The target is an 8-oxo-dGTP diphosphatase from Paenibacillus sp. BC26, possibly just one domain of it. The binding site spans several β-strands and their neighbouring loops, and the binder is an 88-residue helical miniprotein. All structures here are computed, and every effect on binding is a model's judgement of the interface, not a measurement.

Target sequence: MERTSDATGCTIFDEFGRILLVHHTYGKKKWAIPGGVVESGESSWEAAVRECREEIKIEVTDLSLSGVYFLSHRDAYVFIFRANEFSGIPTPDGKEINEYAILI

Starting binder: STDTLKELAKIAAGIKKEFKENLDDDKKMEKVMKKLGEFIVKLVAYLIEEEEEEEEEEEEEEEEEELAIFRDILQDIVEILIVYYEFN

Co-folded model of the target and the binder:
């Protein structure tokens, strides 16, 4: 069986309780939370912070783990974090993310 | 009201528990996702009703508590949807 990469995602809420979603330009081109594949040599925690920085220029400075899901079909874990503190203004990277939206 | 939001938060947490427990059972997962959809509809209706009524004055501390509870509800909903549709 070929190894599969774990994945991570991070929810970010603004001061009004609105959640940040990003629109990917590749794959199924869906709205999602910031996130991606956990790379070799980093923890899922580090990956969540990195993806927020890379995709939307948000520096997450404190986060908590909200859930861990083992997907037996993929033989991989998905880690969902929640940002407790962050700085920056959502700025799509123009390559992987072309839009952002704040829901509700 | 804060009490109503706390009740809704308990329901959302329960649905998330069911989601996690049934990741490998397609038939039970269909029921969980239907329950989530029904919950979302009820949540939206509640929010619309709250906005349409003249709200009584609320203290800033109570408003902050309600916002925190709402974030917890939205966290659970979005977490389920992302795991289900993006990764499963």
């Amino acid at each position: 069986m070929e190894r599969t990469s774990d994945a991570t995602g991070c929810t970010i809420f603004d001061e009004f309780g609105r959640i940040l979603l990003v629109h990917h330009t590749y794959g199924k081109k869906k709205w999602a939370i910031p996130g991606g594949v956990v790379e070799s040599g980093e923890s899922s925690w580090e990956a969540a912070v990195r993806e927020c920085r890379e995709e939307i220029k948000i520096e997450v400075t404190d986060l908590s783990l909200s859930g861990v899901y083992f997907l037996s079909h993929r033989d991989a874990y998905v880690f969902i974090f929640r940002a407790n503190e962050f700085s920056g203004i959502p700025t799509p990277d123009g390559k992987e993310i072309n839009e952002y939206a704040i829901l509700i | 009201s804060t009490d109503t939001l706390k009740e809704l938060a308990k329901i959302a947490a329960g649905i998330k528990k069911e989601f996690k427990e049934n990741l490998d059972d397609d038939k039970k997962m269909e029921k969980v996702m239907k329950k989530l959809g029904e919950f979302i509809v009820k949540l939206v209706a509640y929010l619309i009703e709250e906005e349409e009524e003249e709200e009584e004055e609320e203290e800033e501390e109570e408003e902050e508590e309600e916002l925190a509870i709402f974030r917890d509800i939205l966290q659970d909903i979005v977490e389920i949807l992302i795991v289900y549709y993006e990764f499963n």

Target residues are always identified as such; all others belong to the binder.

## Variant 1

In the binder's third helix, F70 touches target I104, R71 lies against target F13 and G17, and F87 meets target A7, V78 and R74. Is combining F70->K, R71->K and F87->L beneficial, detrimental or neutral?

Beneficial, by prediction, and this becomes the running best. K70 has no steady partner, K71 keeps the arginine's contacts, and L87 shifts to target L71 and H73. Nearby, E86 gains a salt bridge to target R74. The helix end may sit better, though no single mutation can be credited.

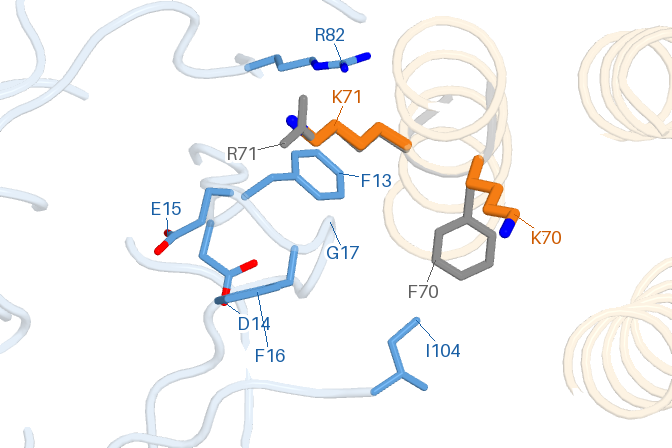
R71->K and F70->K near target F13, G17 and I104, with old side chains gray, new ones orange and target residues blue. In every panel, a dashed line is a polar contact in that particular model; the text follows the consensus of the predictions, so the two can differ.

## Variant 2

In the first helix, G14 has no steady contact and K20 rests on target Y69, while E86 meets target H73, R74 and V78. Would G14->E, K20->G and E86->Y compromise the binder's hold?

Unlikely; the predicted hold stays about the same, as does the running best. E14 remains unengaged and G20 only grazes target Y69. Y86 lies against target A7 and V78, perhaps replacing the salt bridge with nonpolar contact.

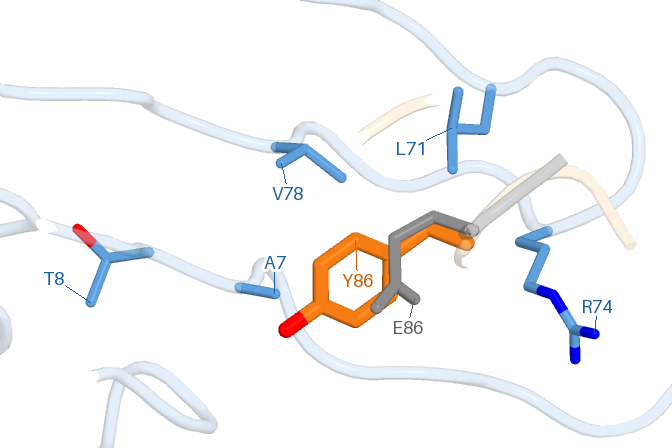
E86->Y beside target A7, R74 and V78.

## Variant 3

K16 brushes target S66 and Y69, and K20 leans on that tyrosine. E79, in the third helix, hydrogen-bonds to both and touches target I80. Do K16->R, K20->L and E79->D weaken binding?

Yes, in the model, so they are dropped. All three new residues reach target Y69, and D79 keeps the hydrogen bonds, but F19 and L23 lose the tyrosine. The shorter acid may satisfy its partners only by shifting the helices.

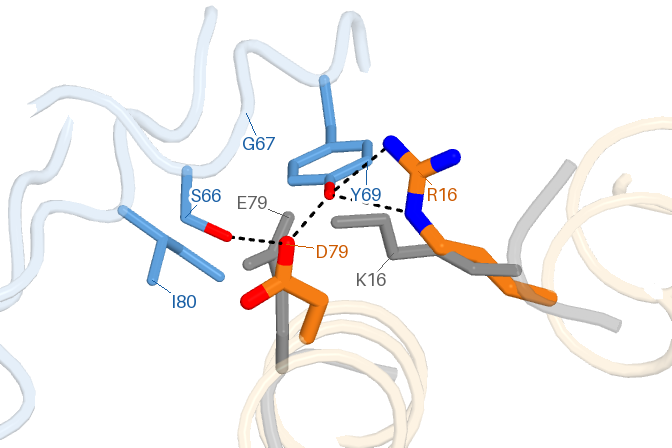
E79->D and K16->R near target S66 and Y69.

## Variant 4

Along the third helix, D72 pairs with target R82, I82 touches target A32 and I33, and V83 touches target Y69 and I80. Is binding preserved with D72->N, I82->V and V83->L?

No, predicted binding is reduced. N72 makes a hydrogen bond in place of the salt bridge, V82 loses target A32, and L83 trades target I80 for target V78. Weaker charge pairing or a looser nonpolar fit could be responsible.

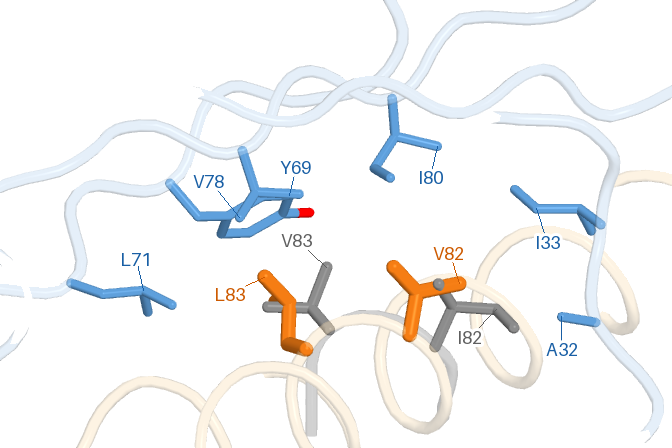
V83->L and I82->V among target A32, I33, Y69 and I80.

## Variant 5

Loop residue L23 touches target Y69, V83 sits against target Y69 and I80, and Y85 lies along target K28 and K30. Would I regret ordering L23->F, V83->P and Y85->N?

Probably; predicted binding gets much worse. F23 adds target L71 and P83 keeps the valine's partners, but N85 scarcely reaches the lysines, and K20 and D24 lose their contacts. Proline lacks the backbone NH that a helix needs, making it a plausible culprit.

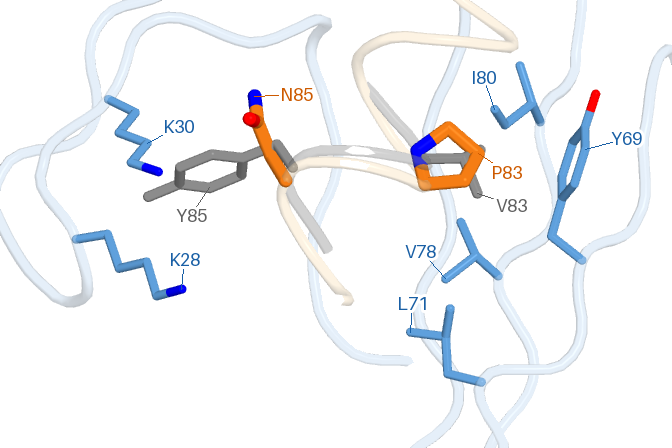
V83->P and Y85->N with target K28, K30, Y69 and I80.

## Variant 6

K20 rests on target Y69, L67 skims the target's E15–G17 loop, and V78 touches target I19. Are K20->N, L67->F and V78->T together beneficial, detrimental or neutral?

Neutral, as computed, so none is kept. N20 hydrogen-bonds to the backbone of target V68, and F67 settles against target F16 and G17. T78, shaped much like valine, still meets target I19. Losses at E86 and L87 may offset the gains.

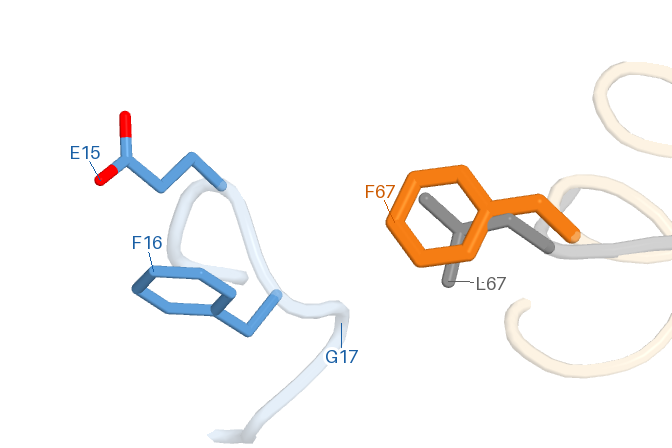
L67->F beside target E15, F16 and G17.

## Variant 7

L74, midway along the third helix, touches target F13 and I19. V78 shares the latter, and K20 meets target Y69. Would K20->L, L74->P and V78->L compromise the hold?

Yes, and severely, according to the prediction. The binder cannot be placed reliably, so its new contacts are unknown. A proline here probably distorts the main binding helix, although the leucines may contribute.

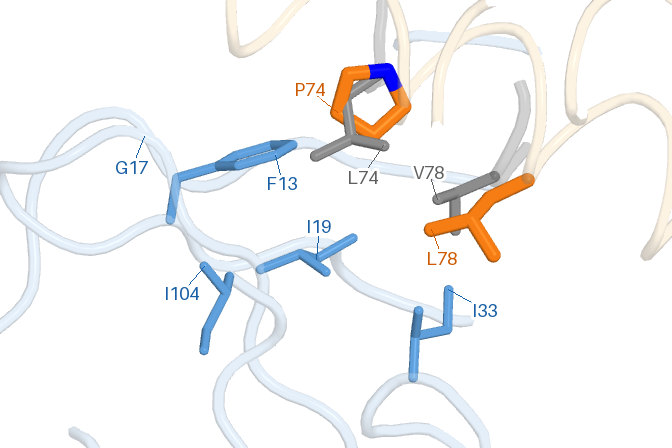
L74->P and V78->L near target F13, I19 and I33.

## Variant 8

Loop residue D24 hydrogen-bonds to target S72, E86 pairs with target R74, and terminal N88 grazes target K28. Do D24->Y, E86->D and N88->L weaken binding?

No, modelled binding looks largely unaffected, and the running best stands. Y24 bonds to the backbone of target F70, D86 retains the salt bridge, and L88 reaches target T8, I33 and V78. Y85 and L87 lose contacts, so the helix end seems merely to exchange partners.

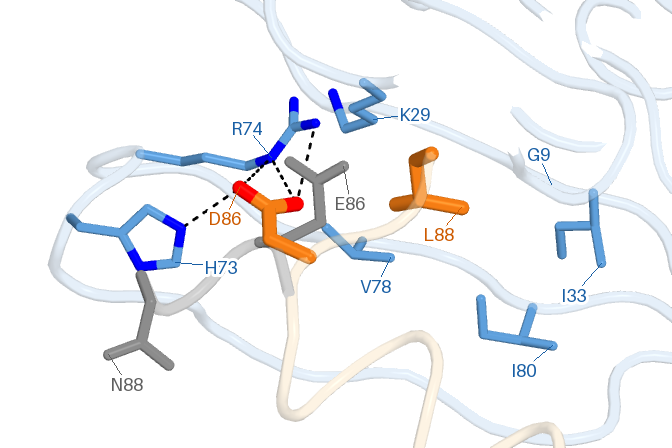
E86->D and N88->L near target I33, H73, R74 and V78.

## Variant 9

K71 touches target F13 and G17, L74 touches target F13 and I19, and E86 pairs with target R74. Is binding preserved with K71->R, L74->K and E86->Y?

Yes, it is predicted to be essentially preserved, though nothing carries forward. R71 adds hydrogen bonds to the backbone of target D14 and E15, and Y86 again meets target A7 and V78. K74 lies against target F13 and I104 and bonds to target G17, suggesting that lysine's hydrocarbon stem can stand in for leucine.

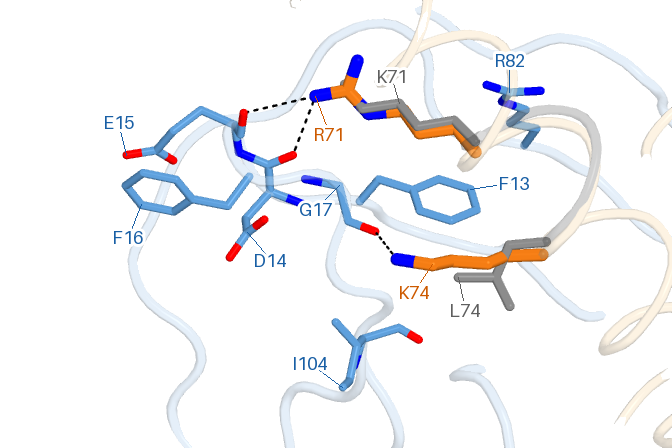
K71->R and L74->K around target F13, D14, E15 and G17.

## Variant 10

Q75, in the third helix, hydrogen-bonds to target T11 and S66. I82 touches target A32 and I33, and E86 pairs with target R74. Would I regret ordering Q75->D, I82->F and E86->Y?

Probably, since computed binding falls sharply. F82 spreads across target T8, G9, I33, V78 and I80, and Y86 touches target A7. D75 gains a salt bridge to target R82 but loses target S66. With Y86 tolerated before, suspicion falls on the short aspartate or the bulky phenylalanine.

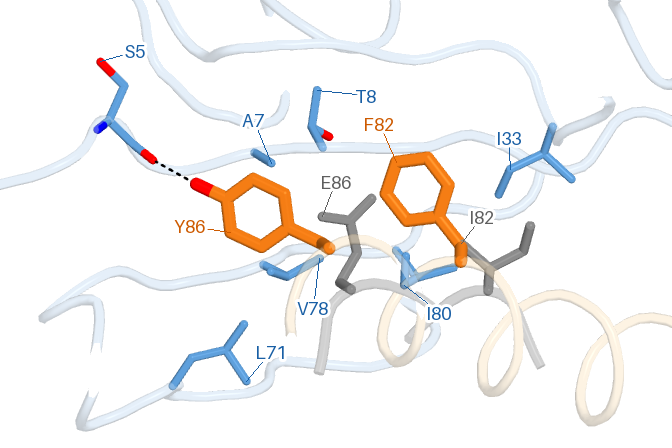
E86->Y and I82->F near target A7, T8, I33 and V78.

## Variant 11

K71 lies against target F13 and G17, Q75 bonds to target T11 and S66, and E79 bonds to target S66 and Y69. Are K71->H, Q75->F and E79->W beneficial, detrimental or neutral?

Strongly detrimental in the prediction, which finds no dependable binding arrangement. The large rings at 75 and 79 probably crowd the strands while removing hydrogen bonds to the target's hydroxyl groups.

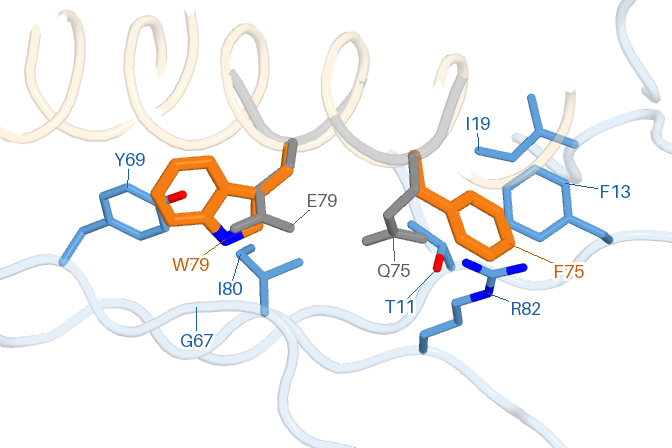
Q75->F and E79->W, overlaid on the earlier design's pose, near target T11, Y69 and I80.

## Variant 12

E49, in the second helix, has no steady contact. I82 touches target A32 and I33, and Y85 lies along target K28 and K30. Would E49->R, I82->F and Y85->D compromise the hold?

Unlikely; the modelled hold tightens, making this the running best. R49 stays unengaged, D85 forms a salt bridge with target K30, and F82 covers target T8, G9, I33, V78 and I80. The ring plausibly fills this mostly nonpolar patch better, though its effect is not isolated. Its success in this combination points to Q75->D as variant 10's problem.

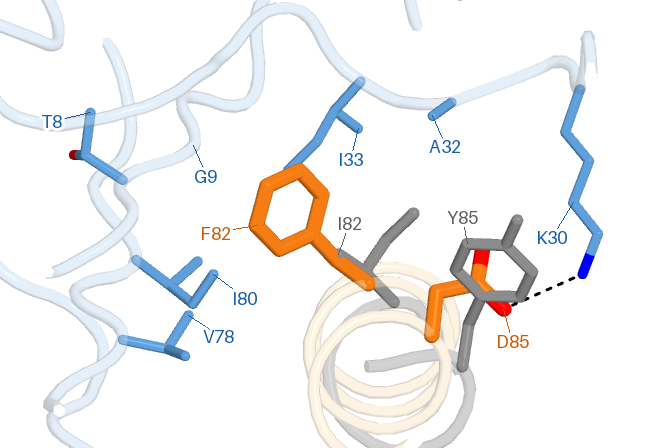
I82->F and Y85->D with target T8, G9, K30, I33 and I80.

## Variant 13

D24 bonds to target S72, K71 touches target F13 and G17, and Q75 bonds to target T11 and S66. Do D24->H, K71->V and Q75->D weaken binding?

Yes, they are predicted to. H24 still bonds to target S72, and V71 keeps the lysine's partners. D75 again pairs with target R82 while losing target S66, suggesting that added charge cannot replace glutamine's reach.

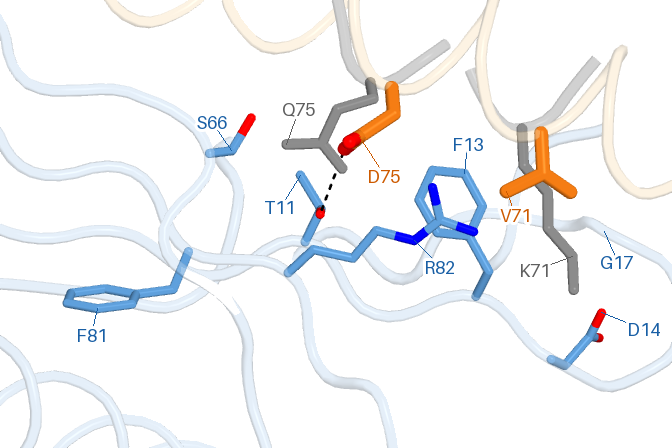
Q75->D and K71->V near target T11, F13, S66 and R82.

## Variant 14

L23 touches target Y69, E79 bonds to target S66 and Y69, and E86 pairs with target R74. Is binding preserved with L23->N, E79->I and E86->R?

No, it is greatly reduced in the model. N23 leaves the tyrosine, as does F19, and I79 offers only nonpolar contact. R86 keeps target A7 and V78 but forfeits the salt bridge. Since Y86 managed without that bridge, the losses around target Y69 seem the likelier cause.

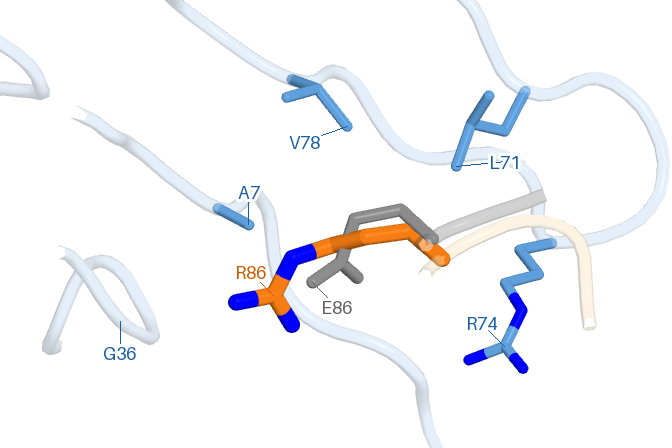
E86->R beside target A7, R74 and V78.

## Variant 15

D24 bonds to target S72, Q75 bonds to target T11 and S66, and V83 touches target Y69 and I80. Would I regret ordering D24->Q, Q75->Y and V83->M?

Probably; expected binding is far worse. Q24 keeps its bond, and M83 additionally reaches target L71 and V78. Y75 bonds to the backbone of target A83 instead of glutamine's partners. The bulkier side chains may push the helix out of position.

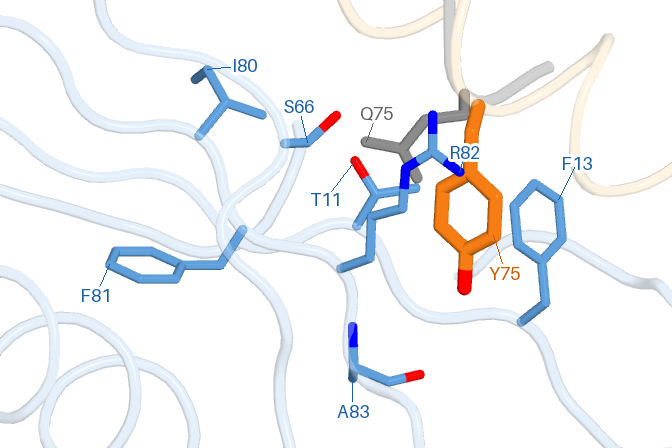
Q75->Y among target T11, F13, S66, R82 and A83.

## Variant 16

K16 brushes target S66 and Y69, E79 hydrogen-bonds to both, and K71 touches target F13 and G17. Are K16->R, K71->R and E79->L beneficial, detrimental or neutral?

Detrimental, the model indicates. R16 bonds to target S66 and Y69, while R71 approaches the like-charged target R82. L79 keeps glutamate's neighbours but cannot hydrogen-bond through its side chain, a loss that R16 apparently fails to cover.

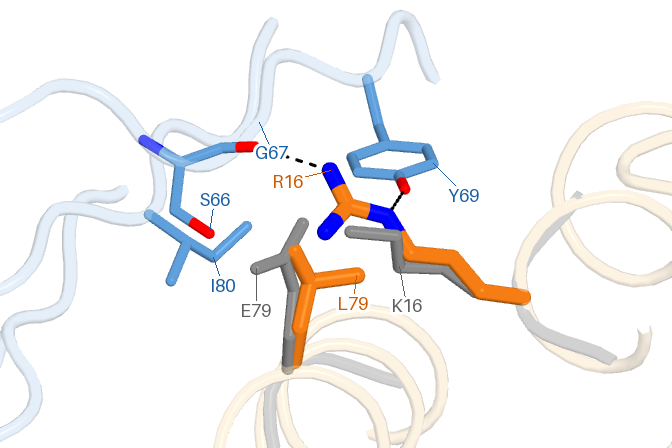
E79->L and K16->R near target S66, Y69 and I80.

## Variant 17

I11, in the first helix, and A68, in the third, have no steady contacts, while D85 pairs with target K30. Would I11->E, A68->S and D85->S compromise the hold?

Unlikely; the computed hold barely changes, and the running best stays. E11 and S68 remain unengaged, and S85 only brushes target K29. The salt bridge seems dispensable, which indirectly favors F82 as the source of variant 12's gain.

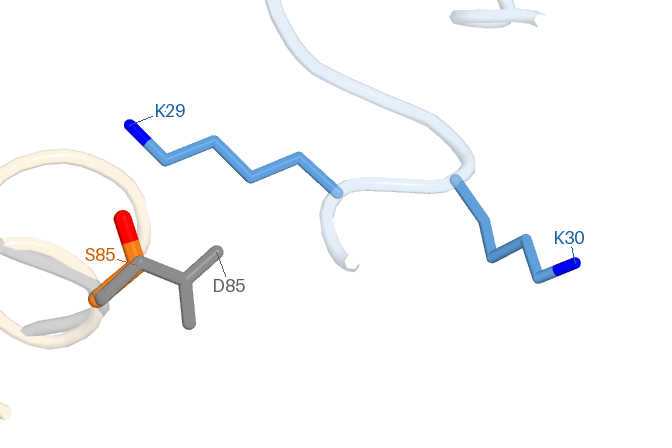
D85->S beside target K29 and K30.

## Variant 18

L23 touches target Y69, E79 bonds to target S66 and Y69, and F82 covers the patch around target I33. Do L23->N, E79->R and F82->Y weaken binding?

Yes, predicted binding drops steeply. Y82 keeps the patch and bonds to the backbone of target T8. However, N23, R79 and K20 all lose target Y69, and abandoning that tyrosine probably explains much of the decline.

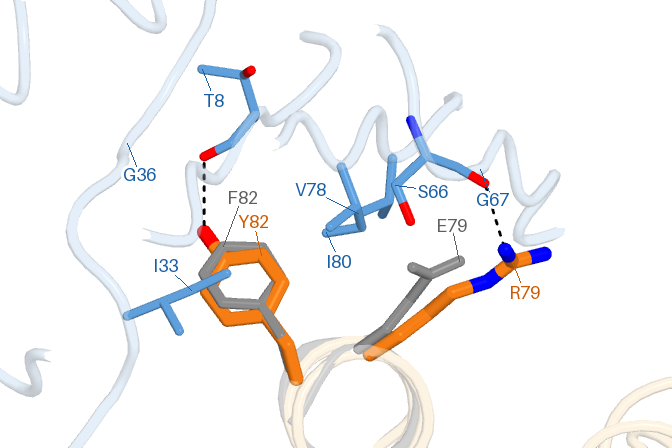
F82->Y and E79->R near target T8, I33, S66 and I80.

## What the target wants

The best design overall is variant 12, which carries E49->R, F70->K, R71->K, I82->F, Y85->D and F87->L and is predicted to bind better than the start.

Final binder: STDTLKELAKIAAGIKKEFKENLDDDKKMEKVMKKLGEFIVKLVAYLIREEEEEEEEEEEEEEEEELAIKKDILQDIVEILFVYDELN

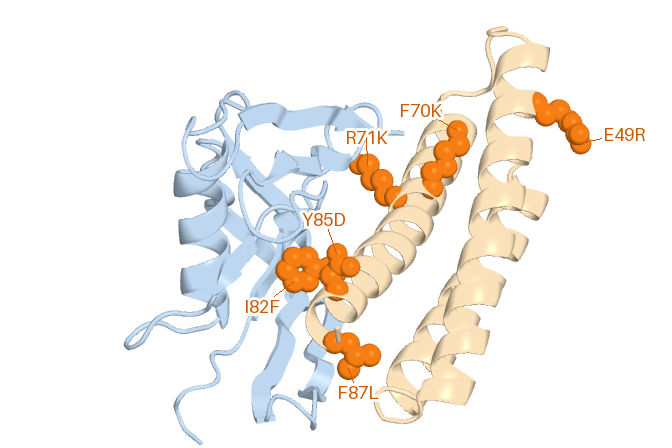
The final complex, with the target pale blue, the binder pale orange and side chains that differ from the start as orange spheres.

Because mutations came in groups, preferences at single positions are inferences. The predictions favor an unbroken third helix with glutamine at 75 and glutamate at 79, hydrogen-bonding to target T11, S66 and Y69. Every variant that replaces either fares worse.

Around that polar centre, they favor nonpolar contact: phenylalanine at 82 over the target's T8, G9, I33, V78 and I80, compact valine at 83, and F19 and L23 against target Y69. Aspartate at 72, paired with target R82, may also help. Positions 20, 24, 67, 71, 74, 78, 85 and 86 each tolerate some substitution, and the salt bridges at 85 and 86 appear optional.

The predictions argue against proline in the binding helix, shorter or bulkier side chains at 75 and 79, larger ones at 83, and changes that leave target Y69 uncovered.